# Reading an antibody interface on a fungal peptidylprolyl isomerase

The surface covered by this antibody Fv was mostly loops, with greasy side chains, glycine-rich turns and scattered charges. It belonged to a peptidylprolyl isomerase from Dikarya, an enzyme that speeds cis–trans isomerization at proline. Binding was never measured: every structure and effect described here was computed.

Target sequence: MRFTSLLCGVIGATVVFAKLNPEDLLDVGEVGIEITKQIPIDECKIKASNGDTVVVHYTGKLEESDEVFDSSYEREKPLTFQLGVGQVIRGWDLGLLGMCVGEERTLTIPSGYGYGTRGIPGLIPGDATLVFDVKLINAVNKN

Starting design: VH: EVQLVESGGGLVQPGGSLRLSCAASGFFGPLSYTHWVRQAPGKGLEWVASILPSLGLTYYADSVKGRFTISADTSKNTAYLQMNSLRAEDTAVYYCARDVDMGILRYWGQGTLVTVSS VL: DIQMTQSPSSLSASVGDRVTITCRASQSIRYELAWYQQKPGKAPKLLIYSVPVLHSGVPSRFSGSRSGTDFTLTISSLQPEDFATYYCQQSYGSTLTFGQGTKVEIK

Backbone model:
Amino acid sequence: MRFTSLLCGVIGATVVFAKLNPEDLLDVGEVGIEITKQIPIDECKIKASNGDTVVVHYTGKLEESDEVFDSSYEREKPLTFQLGVGQVIRGWDLGLLGMCVGEERTLTIPSGYGYGTRGIPGLIPGDATLVFDVKLINAVNKN
Amino acid sequence: EVQLVESGGGLVQPGGSLRLSCAASGFFGPLSYTHWVRQAPGKGLEWVASILPSLGLTYYADSVKGRFTISADTSKNTAYLQMNSLRAEDTAVYYCARDVDMGILRYWGQGTLVTVSS
Amino acid sequence: DIQMTQSPSSLSASVGDRVTITCRASQSIRYELAWYQQKPGKAPKLLIYSVPVLHSGVPSRFSGSRSGTDFTLTISSLQPEDFATYYCQQSYGSTLTFGQGTKVEIK
Repeated sequence: MRFTSLLCGVIGATVVFAKLNPEDLLDVGEVGIEITKQIPIDECKIKASNGDTVVVHYTGKLEESDEVFDSSYEREKPLTFQLGVGQVIRGWDLGLLGMCVGEERTLTIPSGYGYGTRGIPGLIPGDATLVFDVKLINAVNKN
Repeated sequence: EVQLVESGGGLVQPGGSLRLSCAASGFFGPLSYTHWVRQAPGKGLEWVASILPSLGLTYYADSVKGRFTISADTSKNTAYLQMNSLRAEDTAVYYCARDVDMGILRYWGQGTLVTVSS
Repeated sequence: DIQMTQSPSSLSASVGDRVTITCRASQSIRYELAWYQQKPGKAPKLLIYSVPVLHSGVPSRFSGSRSGTDFTLTISSLQPEDFATYYCQQSYGSTLTFGQGTKVEIK
């Protein structure tokens, strides 16, 4: 299994940690991606790419407690946004790339790709790892 | 596609009041903050207030506490800044901005000018 | 409150120059620092966040770095459209604090 290519992308994080304590390092980890419903290659008409308008359903929970903090299903309204331009947390901009319409993923998002050290008071603790189950409902390519 | 439009600025006497509006279009998700940031003529940026409407969270700079109130109407996708007891030092262009995470101001309106002068 | 001390307050440079702007936090803010560009009469625009992360659509000549509480914005080859005032902003605390700005003038 080839997680090593993502770790190679973090080689810049080899900046000497011996001179700084761990909380001063830009150590945000990496976004974990698990495809939980795969779309066959011949049925994947549209893949989400940077600049696309995408429509998703999702459930977000805290990794540590398993508590749900947000869900589009509870509102019965999917979220529509432009991918790759910072309209959503960075973990989504990275983790949704390449999804086929109809595909489902579980994203594990370290706090540096989510809500950081602040979190959202009363809802998401500081430094929380987030887990999102995401379904791509639709995508409109910019081309 | 995303737009923020401020309104409600104008000329007001010291001690007076104004209400600013920030109307947003193209926004999504319930966990985004709206911020007000002001800039006095020839000066730098100063954060004023923030709201997260879904949880009723509000924050204010010390310079405006007790005088300014931030609020929101989520059905209109609009935030408000009620400014009371205005002083000359409140003269500024007032921007609204939206933050989807970590206090990063990704979207800004074009600003509305408030002038406090007798 | 967390103070952000930005330097220099202004600078002049030629097209093609490497420009460096520094921002120092009064305490640790870890990686929670953003940079904005503001042109006269316009709203600020986000350039860089979380230290090195380039916002979408921002030219690759812009970069950010950190050493402890010192943060640096670098423009590797200054272009005519880079004439602007630049601000750093911390988002670590419950309040947001900006540096006082650095005006970049092109000779």

Binder residues carry HC (heavy chain) or LC (light chain), and unlabeled residues belong to the target. Numbering runs sequentially along each chain, following no antibody scheme. Each variant was built on and compared with the parent, the best design up to that point.

## The first loops and their neighbors

According to the prediction, HC Pro30→Tyr/LC Ser28→His made the binder worse at holding the target. The tyrosine kept proline's contact with Asp70 and reached Arg75, while the histidine only grazed Asp24, as serine had. Nearby, HC Leu31 lost Phe69, so the larger ring may have disturbed the loop's seating.

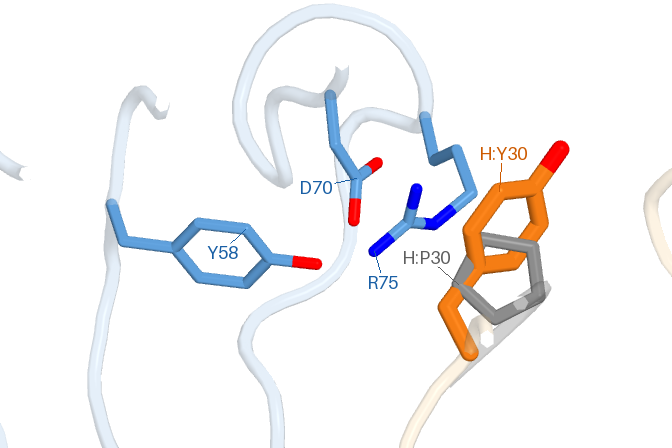
HC Pro30→Tyr beside Tyr58, Asp70 and Arg75, with the old side chain gray, the new one orange and target residues blue. Each close-up shows one of several predicted models, with close polar atoms joined by dashes; the text follows the consensus of the predictions, so the two can differ.

HC Phe28→Tyr/LC Arg30→Ser was computed to be strongly unfavorable. No reliable complex emerged, leaving only the old contacts as clues. HC Phe28 had rested on Leu79, and LC Arg30 had formed a salt bridge with Asp127, hydrogen-bonded to the Glu23 backbone and touched Thr117. Serine has neither that charge nor that reach.

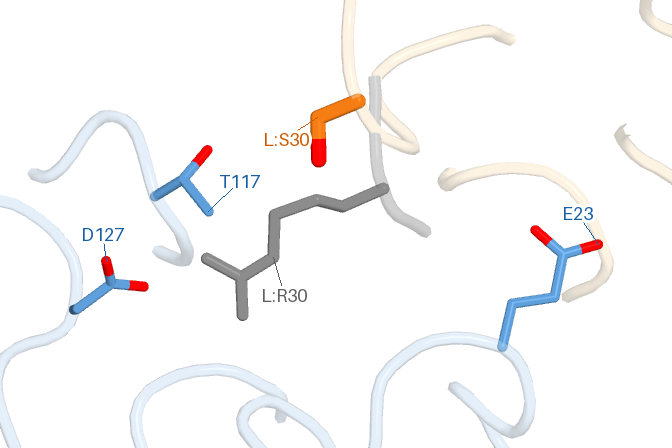
LC Arg30→Ser with Glu23, Thr117 and Asp127.

Engineered into the parent, HC Phe28→Leu/LC Tyr31→Arg/LC Ser91→Asn greatly loosened predicted binding. The binder could not be placed with confidence. Rings that had lain against Leu79 (HC Phe28) and against Leu26 and Gly112 (LC Tyr31) were removed together, perhaps costing nonpolar packing. LC Ser91 had only brushed Arg118.

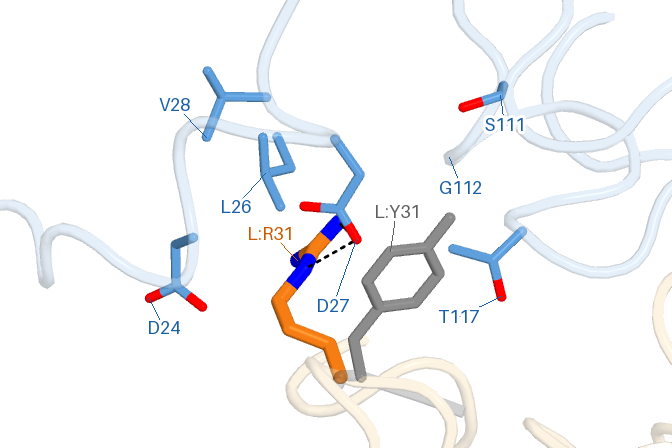
LC Tyr31→Arg among Leu26, Asp27, Val28, Gly112 and Thr117.

For HC Leu52→Arg/HC Leu57→Tyr, the computed verdict was severe destabilization, with no dependable pose. In CDR-H2, HC Leu57 had sat on Pro121 and HC Leu52 had skimmed Ile120. Charge and bulk plausibly fitted poorly on this greasy ridge.

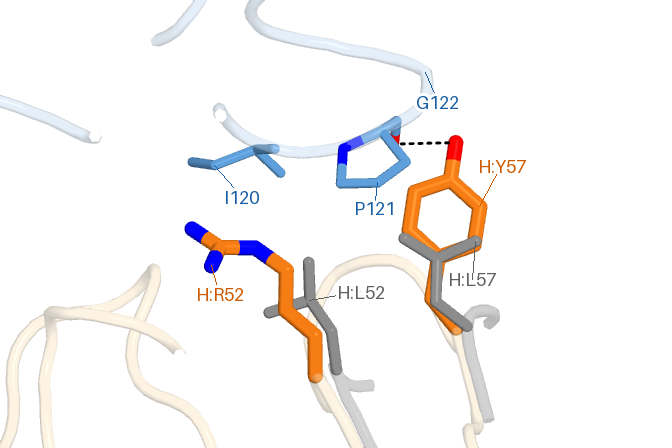
HC Leu52→Arg/HC Leu57→Tyr near Ile120, Pro121 and Gly122.

When HC Phe28→His/LC Arg30→Tyr/LC Val53→Asp was modeled, the complex was greatly destabilized. Its arrangement was uncertain, but tyrosine could not have kept the Asp127 salt bridge, and nonpolar residues against Leu79 and Arg90 had become polar. Every variant altering HC Phe28 had also changed CDR-L1, so its own importance stayed unresolved.

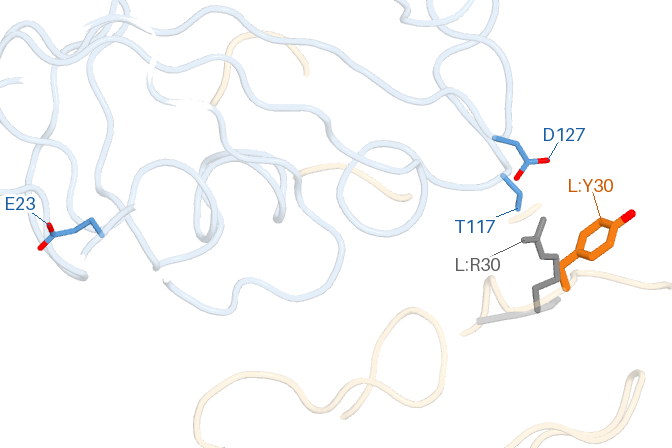
LC Arg30→Tyr with Glu23, Thr117 and Asp127.

Relative to the parent, HC Leu31→Ile/LC Ser50→His seemed to leave predicted complex formation about unchanged. Isoleucine kept Ile120 but traded Phe69 and Leu123 for Tyr115. Histidine hydrogen-bonded to the Gly112 backbone, where serine had merely grazed Leu26. Gains and losses may have balanced, and the parent stayed.

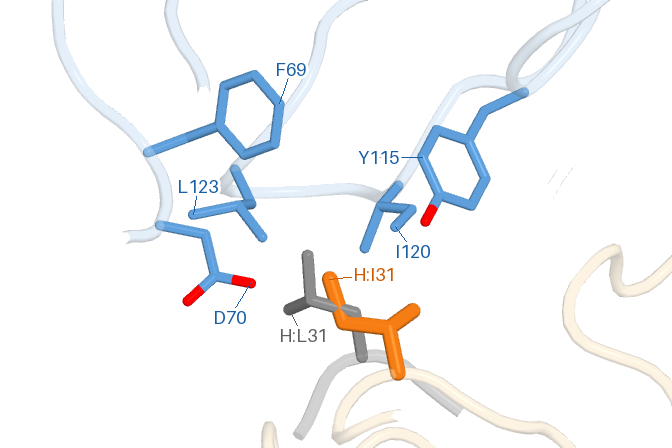
HC Leu31→Ile among Phe69, Tyr115, Ile120 and Leu123.

## Around Thr117 and Arg118

The prediction had HC Arg106→Lys/LC Tyr92→Phe holding the target far less well. Lysine still lay against Gly86 in CDR-H3, and phenylalanine against Thr117 in CDR-L3. The contacts did not explain so large a drop.

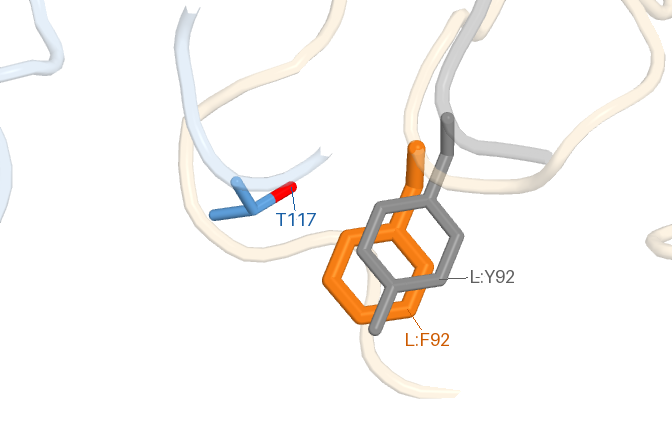
LC Tyr92→Phe beside Thr117.

HC Asp101→Glu/LC Tyr31→Ser/LC Tyr92→Ser came out as unfavorable in the model. Glutamate kept Ile89 and exchanged Tyr115 for Arg90, including a backbone hydrogen bond, while LC Ser92 hydrogen-bonded to Thr117. However, LC Ser31 made no lasting contact, and HC Met102 left Gly114 and Gly116. The new polar bonds apparently did not repay the lost packing.

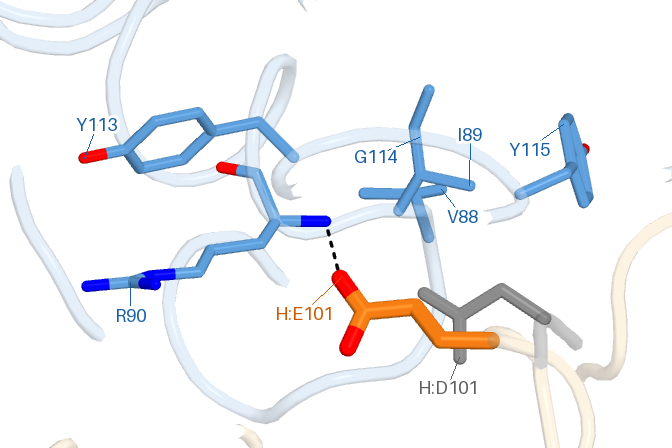
HC Asp101→Glu near Ile89, Arg90 and Tyr115.

Introducing LC Tyr92→Trp/LC Gly93→Asp sharply weakened predicted binding. Tryptophan covered Thr117 as tyrosine had, and aspartate, like glycine, scarcely reached Arg118, forming no salt bridge. Elsewhere, HC Asp101 lost Tyr115, HC Tyr107 lost Gln87 and LC Arg30 lost its packing on Glu23. The cause of the drop was unclear.

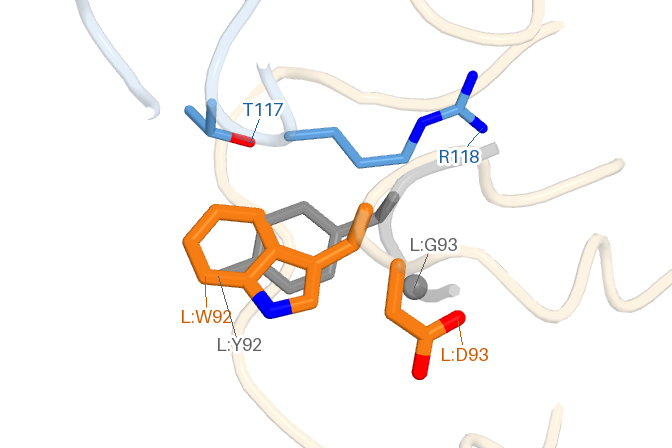
LC Tyr92→Trp/LC Gly93→Asp beside Thr117 and Arg118.

LC Glu32→Tyr/LC Ser94→Gln was judged stabilizing in the model and became the parent. Tyrosine gave up glutamate's bond to the Thr117 side chain, kept the one to its backbone and spread onto Gly116. Where serine had made no consistent contact, glutamine hydrogen-bonded to the Arg118 backbone and leaned on Pro121, so its length probably helped. The previous variant's peripheral losses recurred here, making them a poor explanation for that drop.

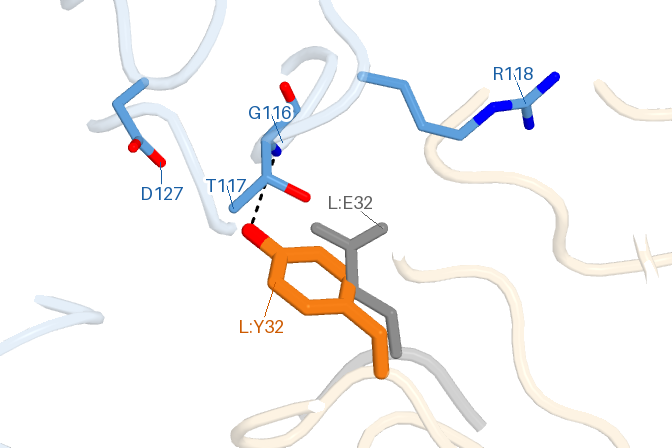
LC Glu32→Tyr near Gly116, Thr117, Arg118 and Asp127.

## CDR-H3 and the flanking loops

Modeling HC Asp101→Gly/LC Tyr32→Gln stabilized the complex further, and this variant became the parent. Glycine gave up aspartate's contact with Ile89 and only brushed Tyr115, while glutamine kept just the packing on Thr117. Meanwhile, LC Arg30 and LC Tyr31 settled onto Thr117, and LC Gln94 gained a hydrogen bond to Arg118. Removing a charge beside nonpolar Ile89 may have helped, as may the slimmer LC residue.

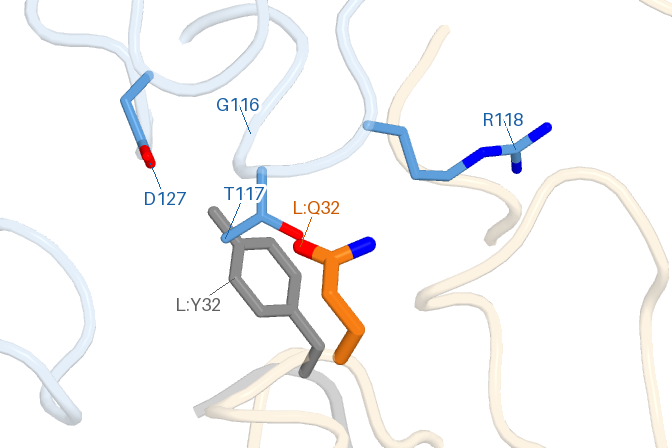
LC Tyr32→Gln near Gly116, Thr117, Arg118 and Asp127.

Compared with this parent, HC Gly101→Pro/LC Arg30→Lys/LC Tyr31→Val appeared to strongly disfavor the modeled complex. No trustworthy pose remained. Proline may have constrained the backbone near Tyr115, valine lacked the ring that had covered Leu26 and Thr117, and lysine kept the charge that had paired with Asp127 but not arginine's shape. Any of these could have mattered.

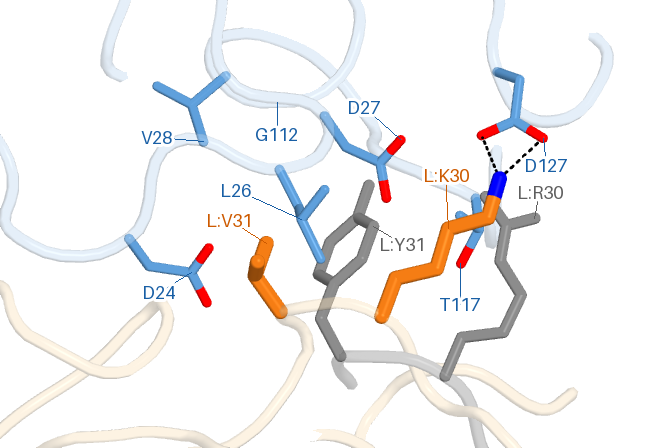
LC Arg30→Lys/LC Tyr31→Val near Leu26, Asp27, Thr117 and Asp127.

By prediction, HC Tyr33→His/HC Asp99→Asn/HC Arg106→Phe made the binder much worse at holding the target. Neutral asparagine lost aspartate's salt bridge to Arg118, the likeliest cost. Histidine lost tyrosine's faint contacts with Arg118, Ile120 and Pro121, whereas phenylalanine stayed on Gly86.

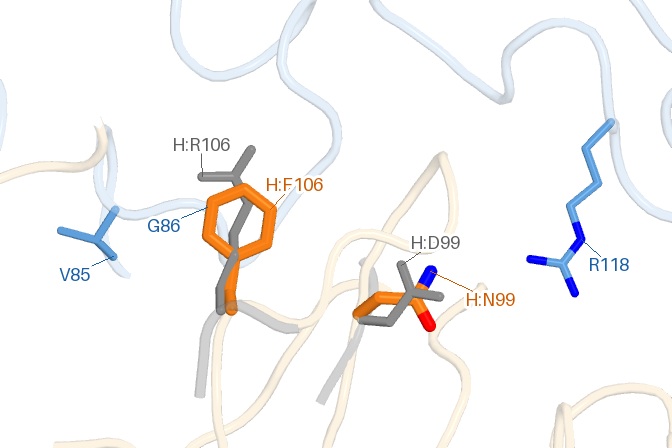
HC Asp99→Asn/HC Arg106→Phe with Val85, Gly86 and Arg118.

HC Tyr33→Trp/HC Val100→Pro/LC Gly93→Asn was computed to be favorable and became the parent. Proline kept valine's contact with Val88 and swapped Gln87 for Gly86, perhaps also stiffening CDR-H3. The backbone of LC Asn93 hydrogen-bonded to Arg118, which glycine had hardly touched, while tryptophan only skimmed that residue. HC Gly29 also gained a backbone-to-backbone bond with Gln87. No single change could be given the credit.

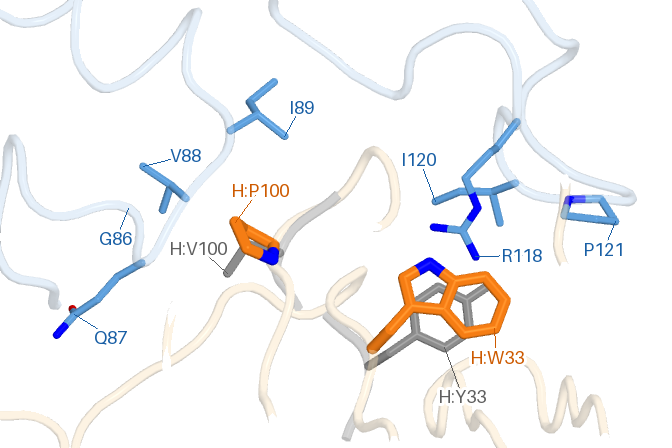
HC Tyr33→Trp/HC Val100→Pro near Gly86, Val88, Arg118 and Pro121.

Built into that parent, HC Gly101→His/HC Met102→Leu/HC Tyr107→Thr drastically loosened predicted binding, leaving the pose unresolved. Flexible HC Met102 had lain along Gly112, Gly114, Tyr115 and Gly116, a contour that branched leucine might not follow. Histidine added bulk next door, and threonine was probably too short to keep tyrosine's hydrogen bond to the Val85 backbone.

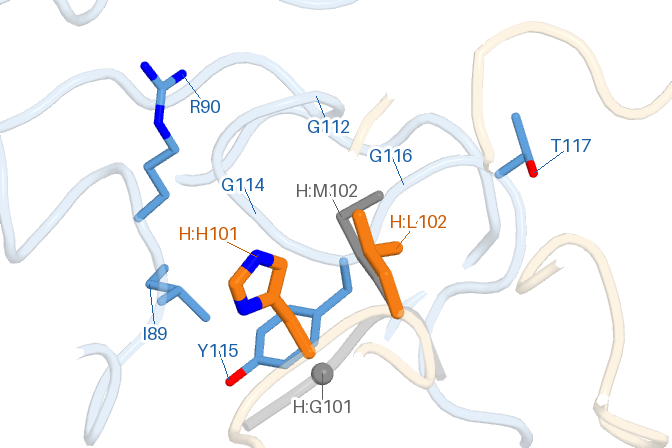
HC Gly101→His/HC Met102→Leu near Ile89, Gly112, Gly114, Tyr115 and Gly116.

## The charged margins

The computed verdict on HC Pro30→Arg/HC Arg106→Phe was neutral, so the parent stayed. Where proline had made only glancing contacts, arginine formed a salt bridge with Asp70 but also approached Arg75, and the attraction and repulsion may have canceled. Phenylalanine again sat on Gly86, suggesting that it had not been the main problem when combined with HC Asp99→Asn and HC Tyr33→His.

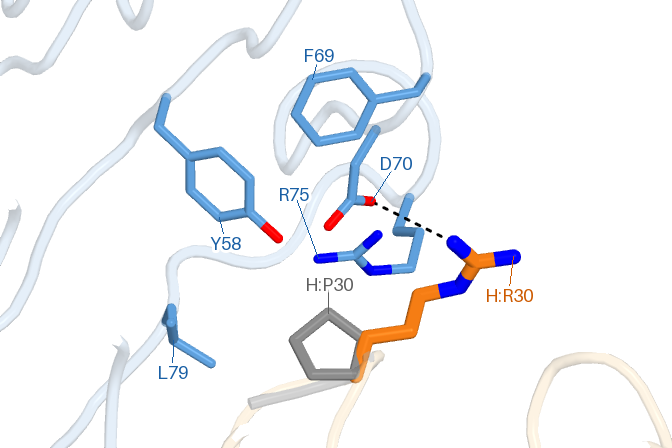
HC Pro30→Arg near Asp70, Arg75 and Leu79.

When HC Asp99→Glu/LC Tyr31→Ile was modeled, the complex was essentially unaffected, and the parent was retained. Glutamate preserved the Arg118 salt bridge, consistent with charge mattering more than length there. Isoleucine kept Asp27 but lost Val28 and Gly112, so the ring was not indispensable in this setting.

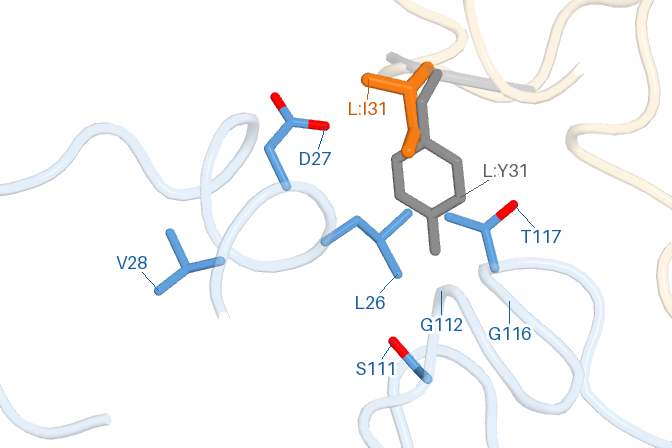
LC Tyr31→Ile among Asp27, Val28, Gly112 and Thr117.

## The whole interface

The best design carried HC Tyr33→Trp/HC Val100→Pro/HC Asp101→Gly and LC Glu32→Gln/LC Gly93→Asn/LC Ser94→Gln. Its predicted binding was far better than the starting design's, and its interface was modeled with confidence.

Final design: VH: EVQLVESGGGLVQPGGSLRLSCAASGFFGPLSWTHWVRQAPGKGLEWVASILPSLGLTYYADSVKGRFTISADTSKNTAYLQMNSLRAEDTAVYYCARDPGMGILRYWGQGTLVTVSS VL: DIQMTQSPSSLSASVGDRVTITCRASQSIRYQLAWYQQKPGKAPKLLIYSVPVLHSGVPSRFSGSRSGTDFTLTISSLQPEDFATYYCQQSYNQTLTFGQGTKVEIK

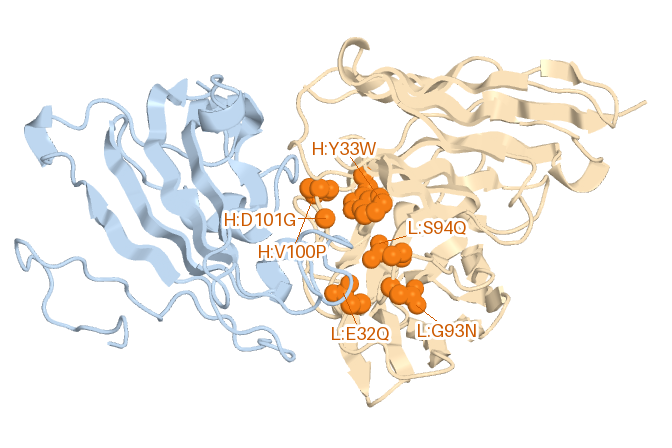
The final complex, with the target pale blue, the binder pale orange and side chains that differ from the start as orange spheres.

The predictions favored a binder wrapped around the target's Gly112–Leu123 stretch, although changes always came in groups, so single-position preferences remain inferences. Arg118 was best met by an acid at HC 99 and hydrogen bonds from LC Asn93 and LC Gln94. Thr117 was covered by LC Gln32 and LC Tyr92, and the adjoining glycine-rich turn by flexible HC Met102, preceded by HC Pro100 and a small HC Gly101.

Nonpolar side chains at HC 31, 52, 55 and 57 suited the patch around Phe69, Ile120, Pro121 and Leu123. On the flanks, the predictions favored keeping LC Arg30 against Asp27 and Asp127, a sizable hydrophobic residue at LC 31, and HC Tyr107 at the Val85 backbone. They argued against neutralizing HC Asp99, enlarging HC Gly101, putting charge or bulk on the greasy ridge, and replacing LC Arg30, LC Tyr92 or HC Phe28.